The target is an AraC effector-binding domain-containing protein from the Terrabacteria group, and the sequence shown may be one domain of it. The binder is a 65-residue minibinder. No experiment has tested any of what follows: structures and outcomes alike are computed predictions.

Target sequence: MTNEPRVADRPSTAYVAVTRSVPMSGLAGVADEIPRVIQQADRLGLAPAGPPFFRYVVIDMARELVVEAGVPLAEIVPTGTDLGDLEAGVLPAGRYATVVHTGHPDTLEGATGRLLRWAADAGLSFDVRPSDRGDVWGCRLESYLTDPRVEPDLSRWETELAFRLADDPS

Starting binder sequence: MSKEELINYIISLAFKDKSPISGWYAYLEFEKLSYEELEKIAKKVEEAYKKGIDLDLKEILKILD

The predicted pose of the binder on its target:
Amino acid sequence: MTNEPRVADRPSTAYVAVTRSVPMSGLAGVADEIPRVIQQADRLGLAPAGPPFFRYVVIDMARELVVEAGVPLAEIVPTGTDLGDLEAGVLPAGRYATVVHTGHPDTLEGATGRLLRWAADAGLSFDVRPSDRGDVWGCRLESYLTDPRVEPDLSRWETELAFRLADDPS
Amino acid sequence: MSKEELINYIISLAFKDKSPISGWYAYLEFEKLSYEELEKIAKKVEEAYKKGIDLDLKEILKILD
């Protein structure tokens, strides 16, 4: 088993997504957007470069979550492309604390906690800042590596956590 | 404070450093409870939070036993 937390350098990566601002009760509706985003990207001829993801932009567990449901792309979306309700963006380059979790998504709590503690113990700081509207993350990803059409056993699902680290102080 | 607001408050304390997906699973369980039961949970979760004690969903639900 080699799914230990680690630091990985990641390049800038184009993506398309829908952005939703929802209370905790609305999070399932954002998950339902993932198949639709993939289908829309396909209709627009946008070539995917990896698994779909949630990007947590702002986390306020008491009030609202700003979440992107998206898919990474092989190329930057040309300026002027009519994306409908999709938005184009770029996942920032940098160092990421990463781990792959195997298990039912309701067990992500443990994997998230371990990654956060591992980074703290290693003296690493995340790219996150507090605000009046919650914690603003530079790039906090949960990528869904397992295709549910191929693997119905949720205990075998793999989810990659990738949280961008703060740039080194000068 | 509405029932939804109370549930979100409990989650904000107990799931502060956890995945929002875990918070959503907790929301589904807490929605099944009465407001009075949630007030009991909130008191204990506040107490644990002040002491730096981490409670998972199973331990939180046991507060009502």

How does the starting design sit? In the model, binder helices 1 and 2 and the loop between them do most of the work. On helix 1, E4 hydrogen-bonds to the target's S25, while N8, I11 and S12 lie along the target's M24, M61 and A62. In the loop, K18 forms a salt bridge with the target's E109. On helix 2, P20 fills a greasy patch made by the target's Y56, I59, M61 and L65, I21 meets Y144, W24 covers M24, L27 and A28, Y25 reaches H104, P105 and D106, and Y27 rests on M24 and S25. Each candidate below changes one or two residues of the incumbent, meaning the best design so far. Try to answer each question before reading on.

Start in the loop after helix 1. Is there any binding benefit from F15I? None; it is a predicted liability, and a large one. F15 makes only light contact with the target's M61 and E109, and with I15 the model no longer places the binder confidently. Such thin contacts don't explain so big a drop. Perhaps the aromatic ring matters within the binder itself, but that is a guess. The incumbent stays.

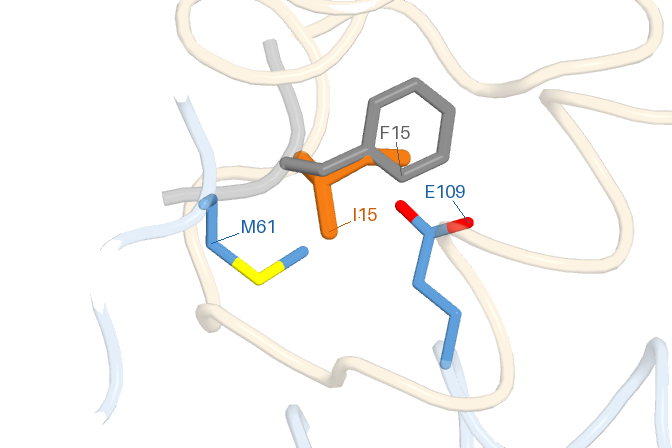
Close-up of F15I, with the old side chain in gray, the new one in orange and the target's M61 and E109 in blue. Throughout, dashed lines are the polar contacts of just the one model drawn; the text goes by what most predictions agree on, which may be fewer bonds.

Imagine a version of the incumbent that differs only by E4K on helix 1 and I21A on helix 2. How would its affinity for the target compare? Far lower, by prediction. E4 had its hydrogen bond to the target's S25, and I21 had its packing on Y144; the candidate has no reliable placement from which to read new contacts. K4 reverses a charge and A21 offers less greasy surface, so either could hurt, and the pair can't be separated. The incumbent is unchanged.

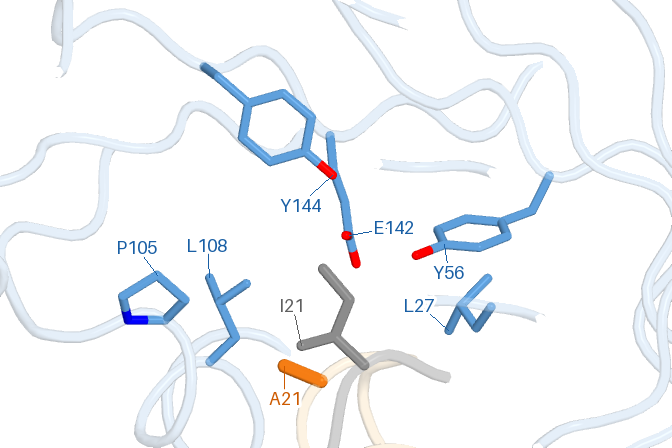
Close-up of I21A, laid onto the earlier design's pose, near the target's L27, Y56, P105, L108, E142 and Y144.

Would F15L in the loop plus Y25E on helix 2 be considered an affinity-maturing change? No, the pair is predicted to erode affinity badly. Y25 packs against the target's H104, P105 and D106, and the model finds no dependable pose once both swaps are in. E25 would bring a negative charge towards the negative D106, a plausible cost, though L15 may share the blame. Neither swap is kept.

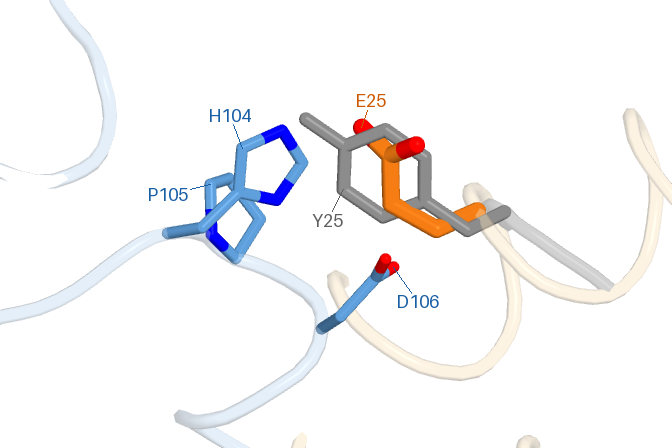
Close-up of Y25E beside the target's H104, P105 and D106.

True or false: the Y27S variant, changed on helix 2, binds the target less tightly than the incumbent does. True, and by a wide margin in the predictions. Y27 lies against the target's M24 and S25; with S27, the modelled binding pose becomes unreliable. This swap stands alone, so the loss belongs to it. Serine is small and polar, and probably can't replace the broad ring over M24. The incumbent holds.

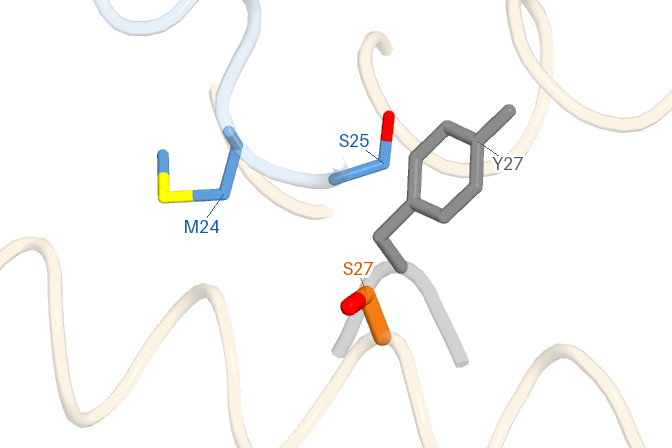
Close-up of Y27S beside the target's M24 and S25.

Now two swaps further along the chain. Is there any binding benefit from Y49F on helix 3 with L57R on helix 4? Yes, a plain predicted benefit, and both swaps are carried forward. Position 49 has no steady target contact before or after. L57 had none either, but R57 forms a salt bridge with the target's D106. Opposite charges make that pairing sensible, yet the candidate alone can't show whether it drives the gain.

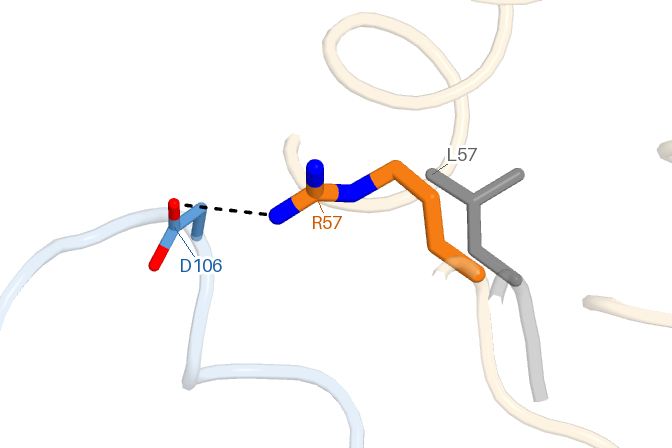
Close-up of L57R beside the target's D106.

Imagine the new incumbent altered only by W24A on helix 2 and R57E on helix 4. How would its affinity compare? Much lower, the predictions say. W24 covered the target's M24, L27 and A28, while A24 keeps only L27. E57 loses the salt bridge with D106 and lightly touches E109, another negative residue. Nearby, K18 also gives up its salt bridge with E109 and its backbone hydrogen bond to R140. The lost aromatic surface is a likely contributor, but the two swaps came together. The incumbent stays.

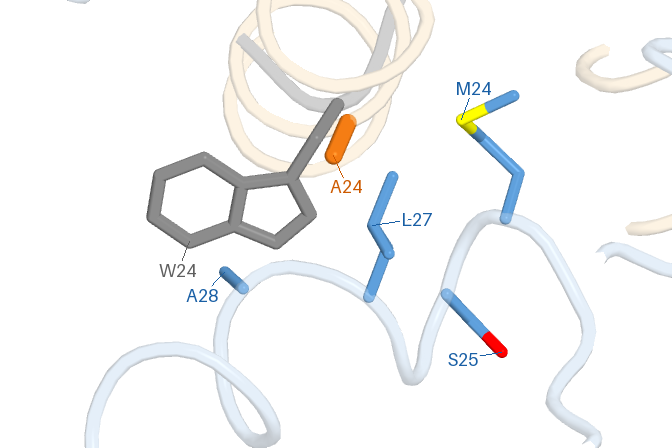
Close-up of W24A beside the target's M24, S25, L27 and A28.

Would D17N in the loop together with R57L on helix 4 count as affinity-maturing? No, it is predicted to erode affinity, plainly though not drastically. N17 keeps the same light touches on the target's T112, G113 and L116 that D17 had. L57 has no charge to pair with D106 and only grazes E109. The missing salt bridge is the visible difference, but that doesn't prove it is the cause. Neither swap is adopted.

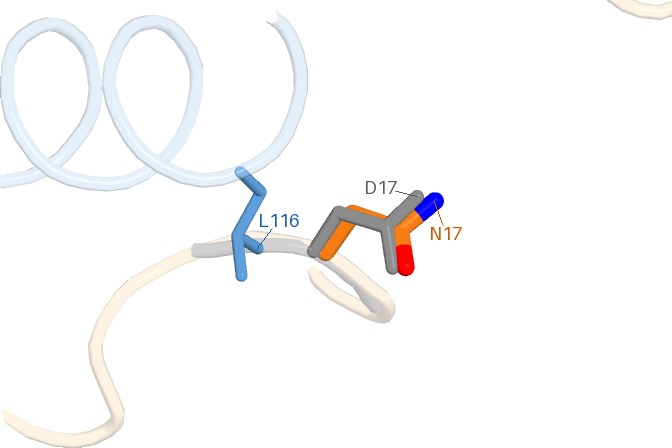
Close-up of D17N beside the target's L116.

True or false: the variant with N8M on helix 1 and Y27F on helix 2 binds the target less tightly than the incumbent. True, with a large predicted loss. N8 packs on the target's A62 and Y27 on M24 and S25, but the candidate yields no trustworthy pose. F27 keeps the ring and drops only the hydroxyl, whereas M8 trades a polar side chain for a greasy one. Which of them does the damage is unresolved, and the incumbent remains.

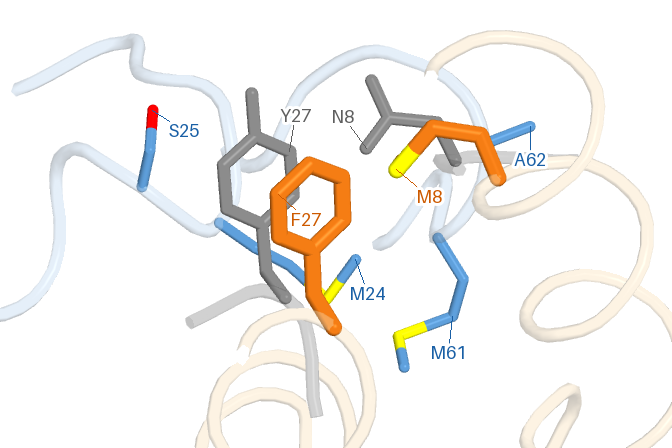
Close-up of N8M and Y27F near the target's M24, S25, M61 and A62.

Is there any binding benefit from K18P in the loop? None; it is a severe predicted liability. K18 packs on the target's E109, forms a salt bridge with it, and makes a backbone hydrogen bond to R140. With P18, confidence in the pose collapses. Proline has no charge to offer E109, which probably accounts for part of the loss. K18 is retained.

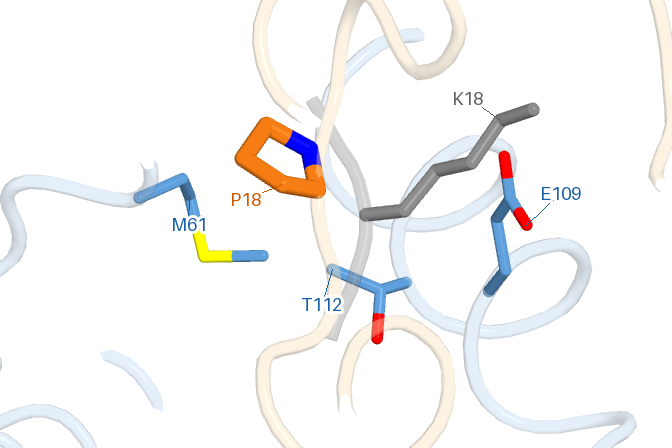
Close-up of K18P near the target's M61, E109 and T112.

Imagine the incumbent with only F15L in the loop and G23N on helix 2. How would its affinity compare? Far lower, by prediction, even though several contacts appear. L15 touches the target's M61 and E109 as lightly as F15 did, and N23 now packs on M61, where G23 only brushed M24. D17 and S22 gain packing too. Meanwhile, E4 loses its hydrogen bond to S25, and S12 loses M61 and A62. Those helix 1 losses may outweigh the gains, with no way to assign them to one swap. The incumbent stands.

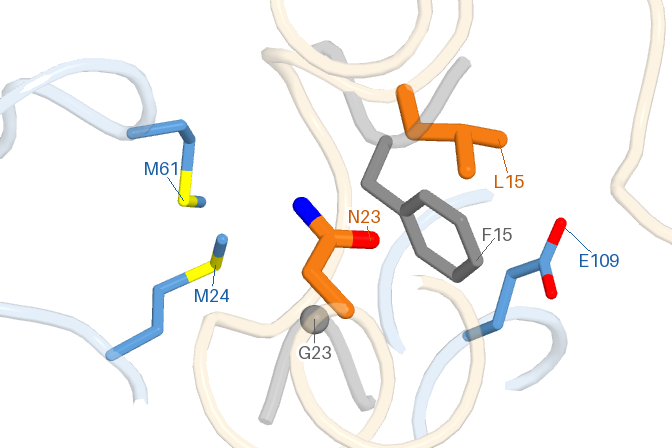
Close-up of F15L and G23N near the target's M24, M61 and E109.

Would W24Y on helix 2 with D56T, in the loop before helix 4, be considered an affinity-maturing change? Yes, it is predicted to mature affinity, and both swaps join the incumbent. Y24 packs on the same target residues as W24 did: M24, L27 and A28. D56 had placed a negative charge close to the target's E109, while T56 touches it lightly without one. Easing that repulsion is a reasonable explanation, though the swaps weren't tested apart.

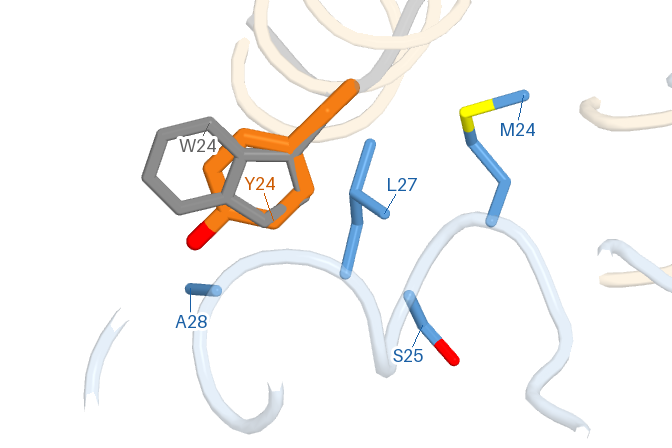
Close-up of W24Y beside the target's M24, S25, L27 and A28.

True or false: the variant with N8D on helix 1 and Y24I on helix 2 binds the target less tightly than the incumbent. True, and the predicted drop is large. N8 had packed on the target's A62 and Y24 on M24, L27 and A28; the model can't settle on a pose for the pair. I24 is greasy but lacks an aromatic ring, and D8 adds a charge beside a nonpolar alanine. Either might be at fault. Both are dropped.

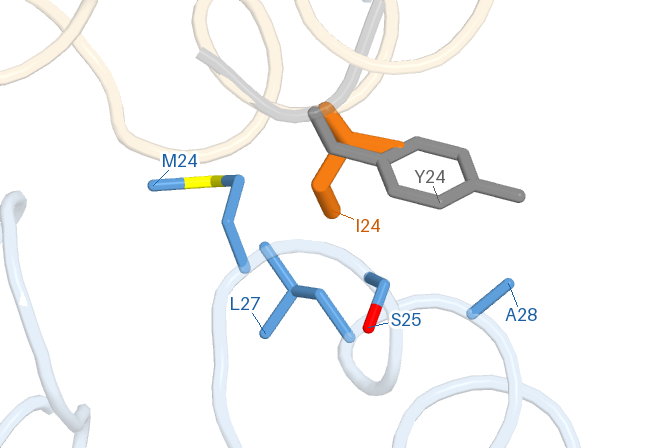
Close-up of Y24I, laid onto the earlier design's pose, near the target's M24, S25, L27 and A28.

Is there any binding benefit from N8I on helix 1 with P20I at the start of helix 2? None; together they are a large predicted liability. N8 contacts the target's A62, and P20 sits among Y56, I59, M61 and L65. No confident placement survives the change. Both new side chains are greasy, so hydrophobicity alone evidently doesn't satisfy these sites, but the contacts can't say which swap fails. The incumbent is kept.

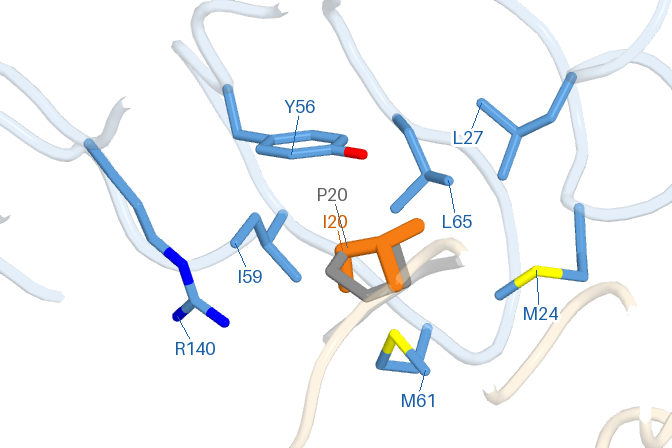
Close-up of P20I near the target's M24, Y56, I59, M61, L65 and R140.

Imagine the incumbent with only D17A in the loop. How would its affinity compare? Higher, by prediction, and A17 is carried forward. D17 just brushed the target's T112, G113 and L116. A17 packs on T112, and its backbone hydrogen-bonds to E109 and R140. K16 also gains a backbone hydrogen bond to E109, and N8 reaches M24. There is a price: K18 loses its salt bridge with E109, and S19 its hydrogen bond to E142. A smaller, nonpolar side chain may let the loop settle closer to the target.

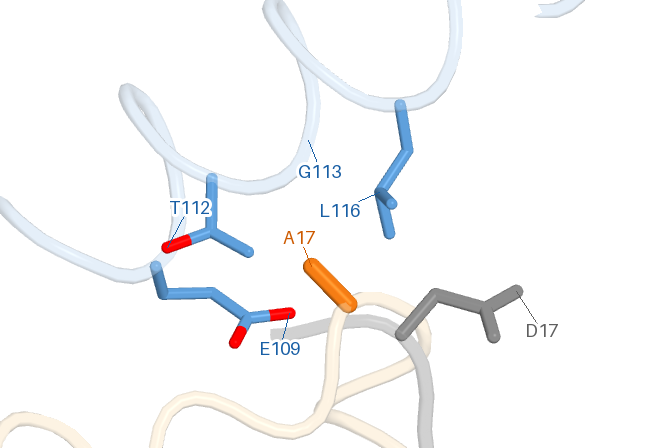
Close-up of D17A beside the target's E109, T112, G113 and L116.

Would P20F with I21W, neighbours on helix 2, count as affinity-maturing? No, the pair is predicted to erode affinity severely. P20 packs on the target's Y56, M61 and L65, and I21 on F54, P105, L108 and Y144. The candidate has no pose worth reading. Both new side chains are much bulkier, so crowding is a fair inference, shared between them. The incumbent stays.

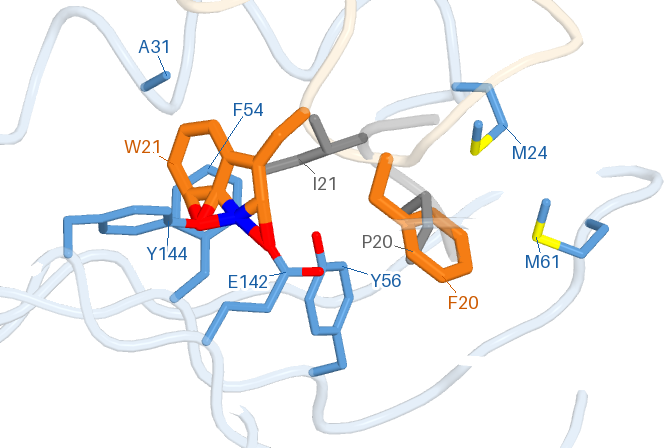
Close-up of P20F and I21W near the target's M24, A31, F54, Y56, M61, E142 and Y144.

True or false: the R57D variant, changed on helix 4, binds the target less tightly than the incumbent. False; binding is predicted to be roughly equal. R57 has its salt bridge with the target's D106, while D57 has no steady target contact. Losing an opposite-charge pair without a clear penalty suggests that this bridge, probably at the edge of the interface, contributes little here. R57 remains, but it isn't shown to be essential.

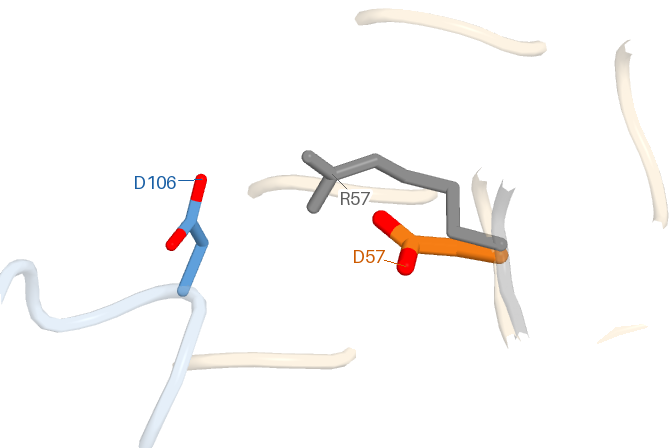
Close-up of R57D beside the target's D106.

The overall best is therefore the starting design with D17A, W24Y, Y49F, D56T and L57R, predicted to be far better than the start.

Final binder sequence: MSKEELINYIISLAFKAKSPISGYYAYLEFEKLSYEELEKIAKKVEEAFKKGIDLTRKEILKILD

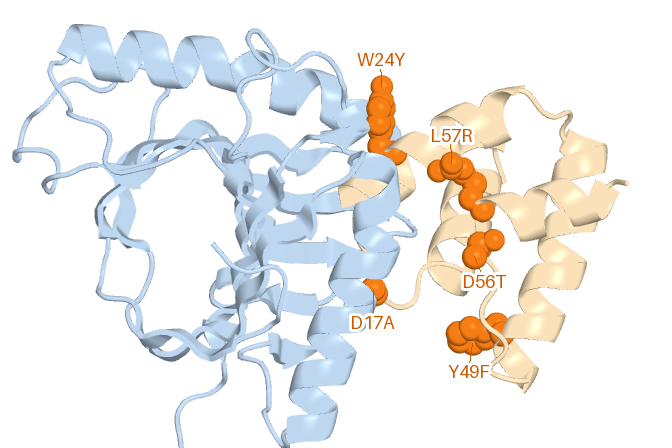
The whole final complex, with the target in pale blue, the binder in pale orange and the side chains that differ from the start as orange spheres.

What does this target want from a binder? The predictions favor a nonpolar, well-fitted helix 2. Keep P20 against the target's Y56, M61 and L65, and I21 against F54, P105, L108 and Y144; every replacement tried there did badly, though always in a pair. Keep an aromatic at 24 over L27 and A28, where W and Y both work in the model while A and I came with large losses. Keep Y25 near H104, P105 and D106, and avoid a negative charge there. Y27 should stay broad and aromatic, since serine alone was costly; phenylalanine remains unresolved.

In the loop, a small residue at 17 and lysine at 18 are favored, with backbone hydrogen bonds to the target's E109 and R140. Keep F15 too, although its contacts don't explain why. On helix 1, E4 and N8 are best left alone, with the caution that their swaps were never tested singly. Near the target's E109 and D106, avoid adding negative charge on the strength of simple electrostatics, but hold that rule loosely at 57, where aspartate made little predicted difference.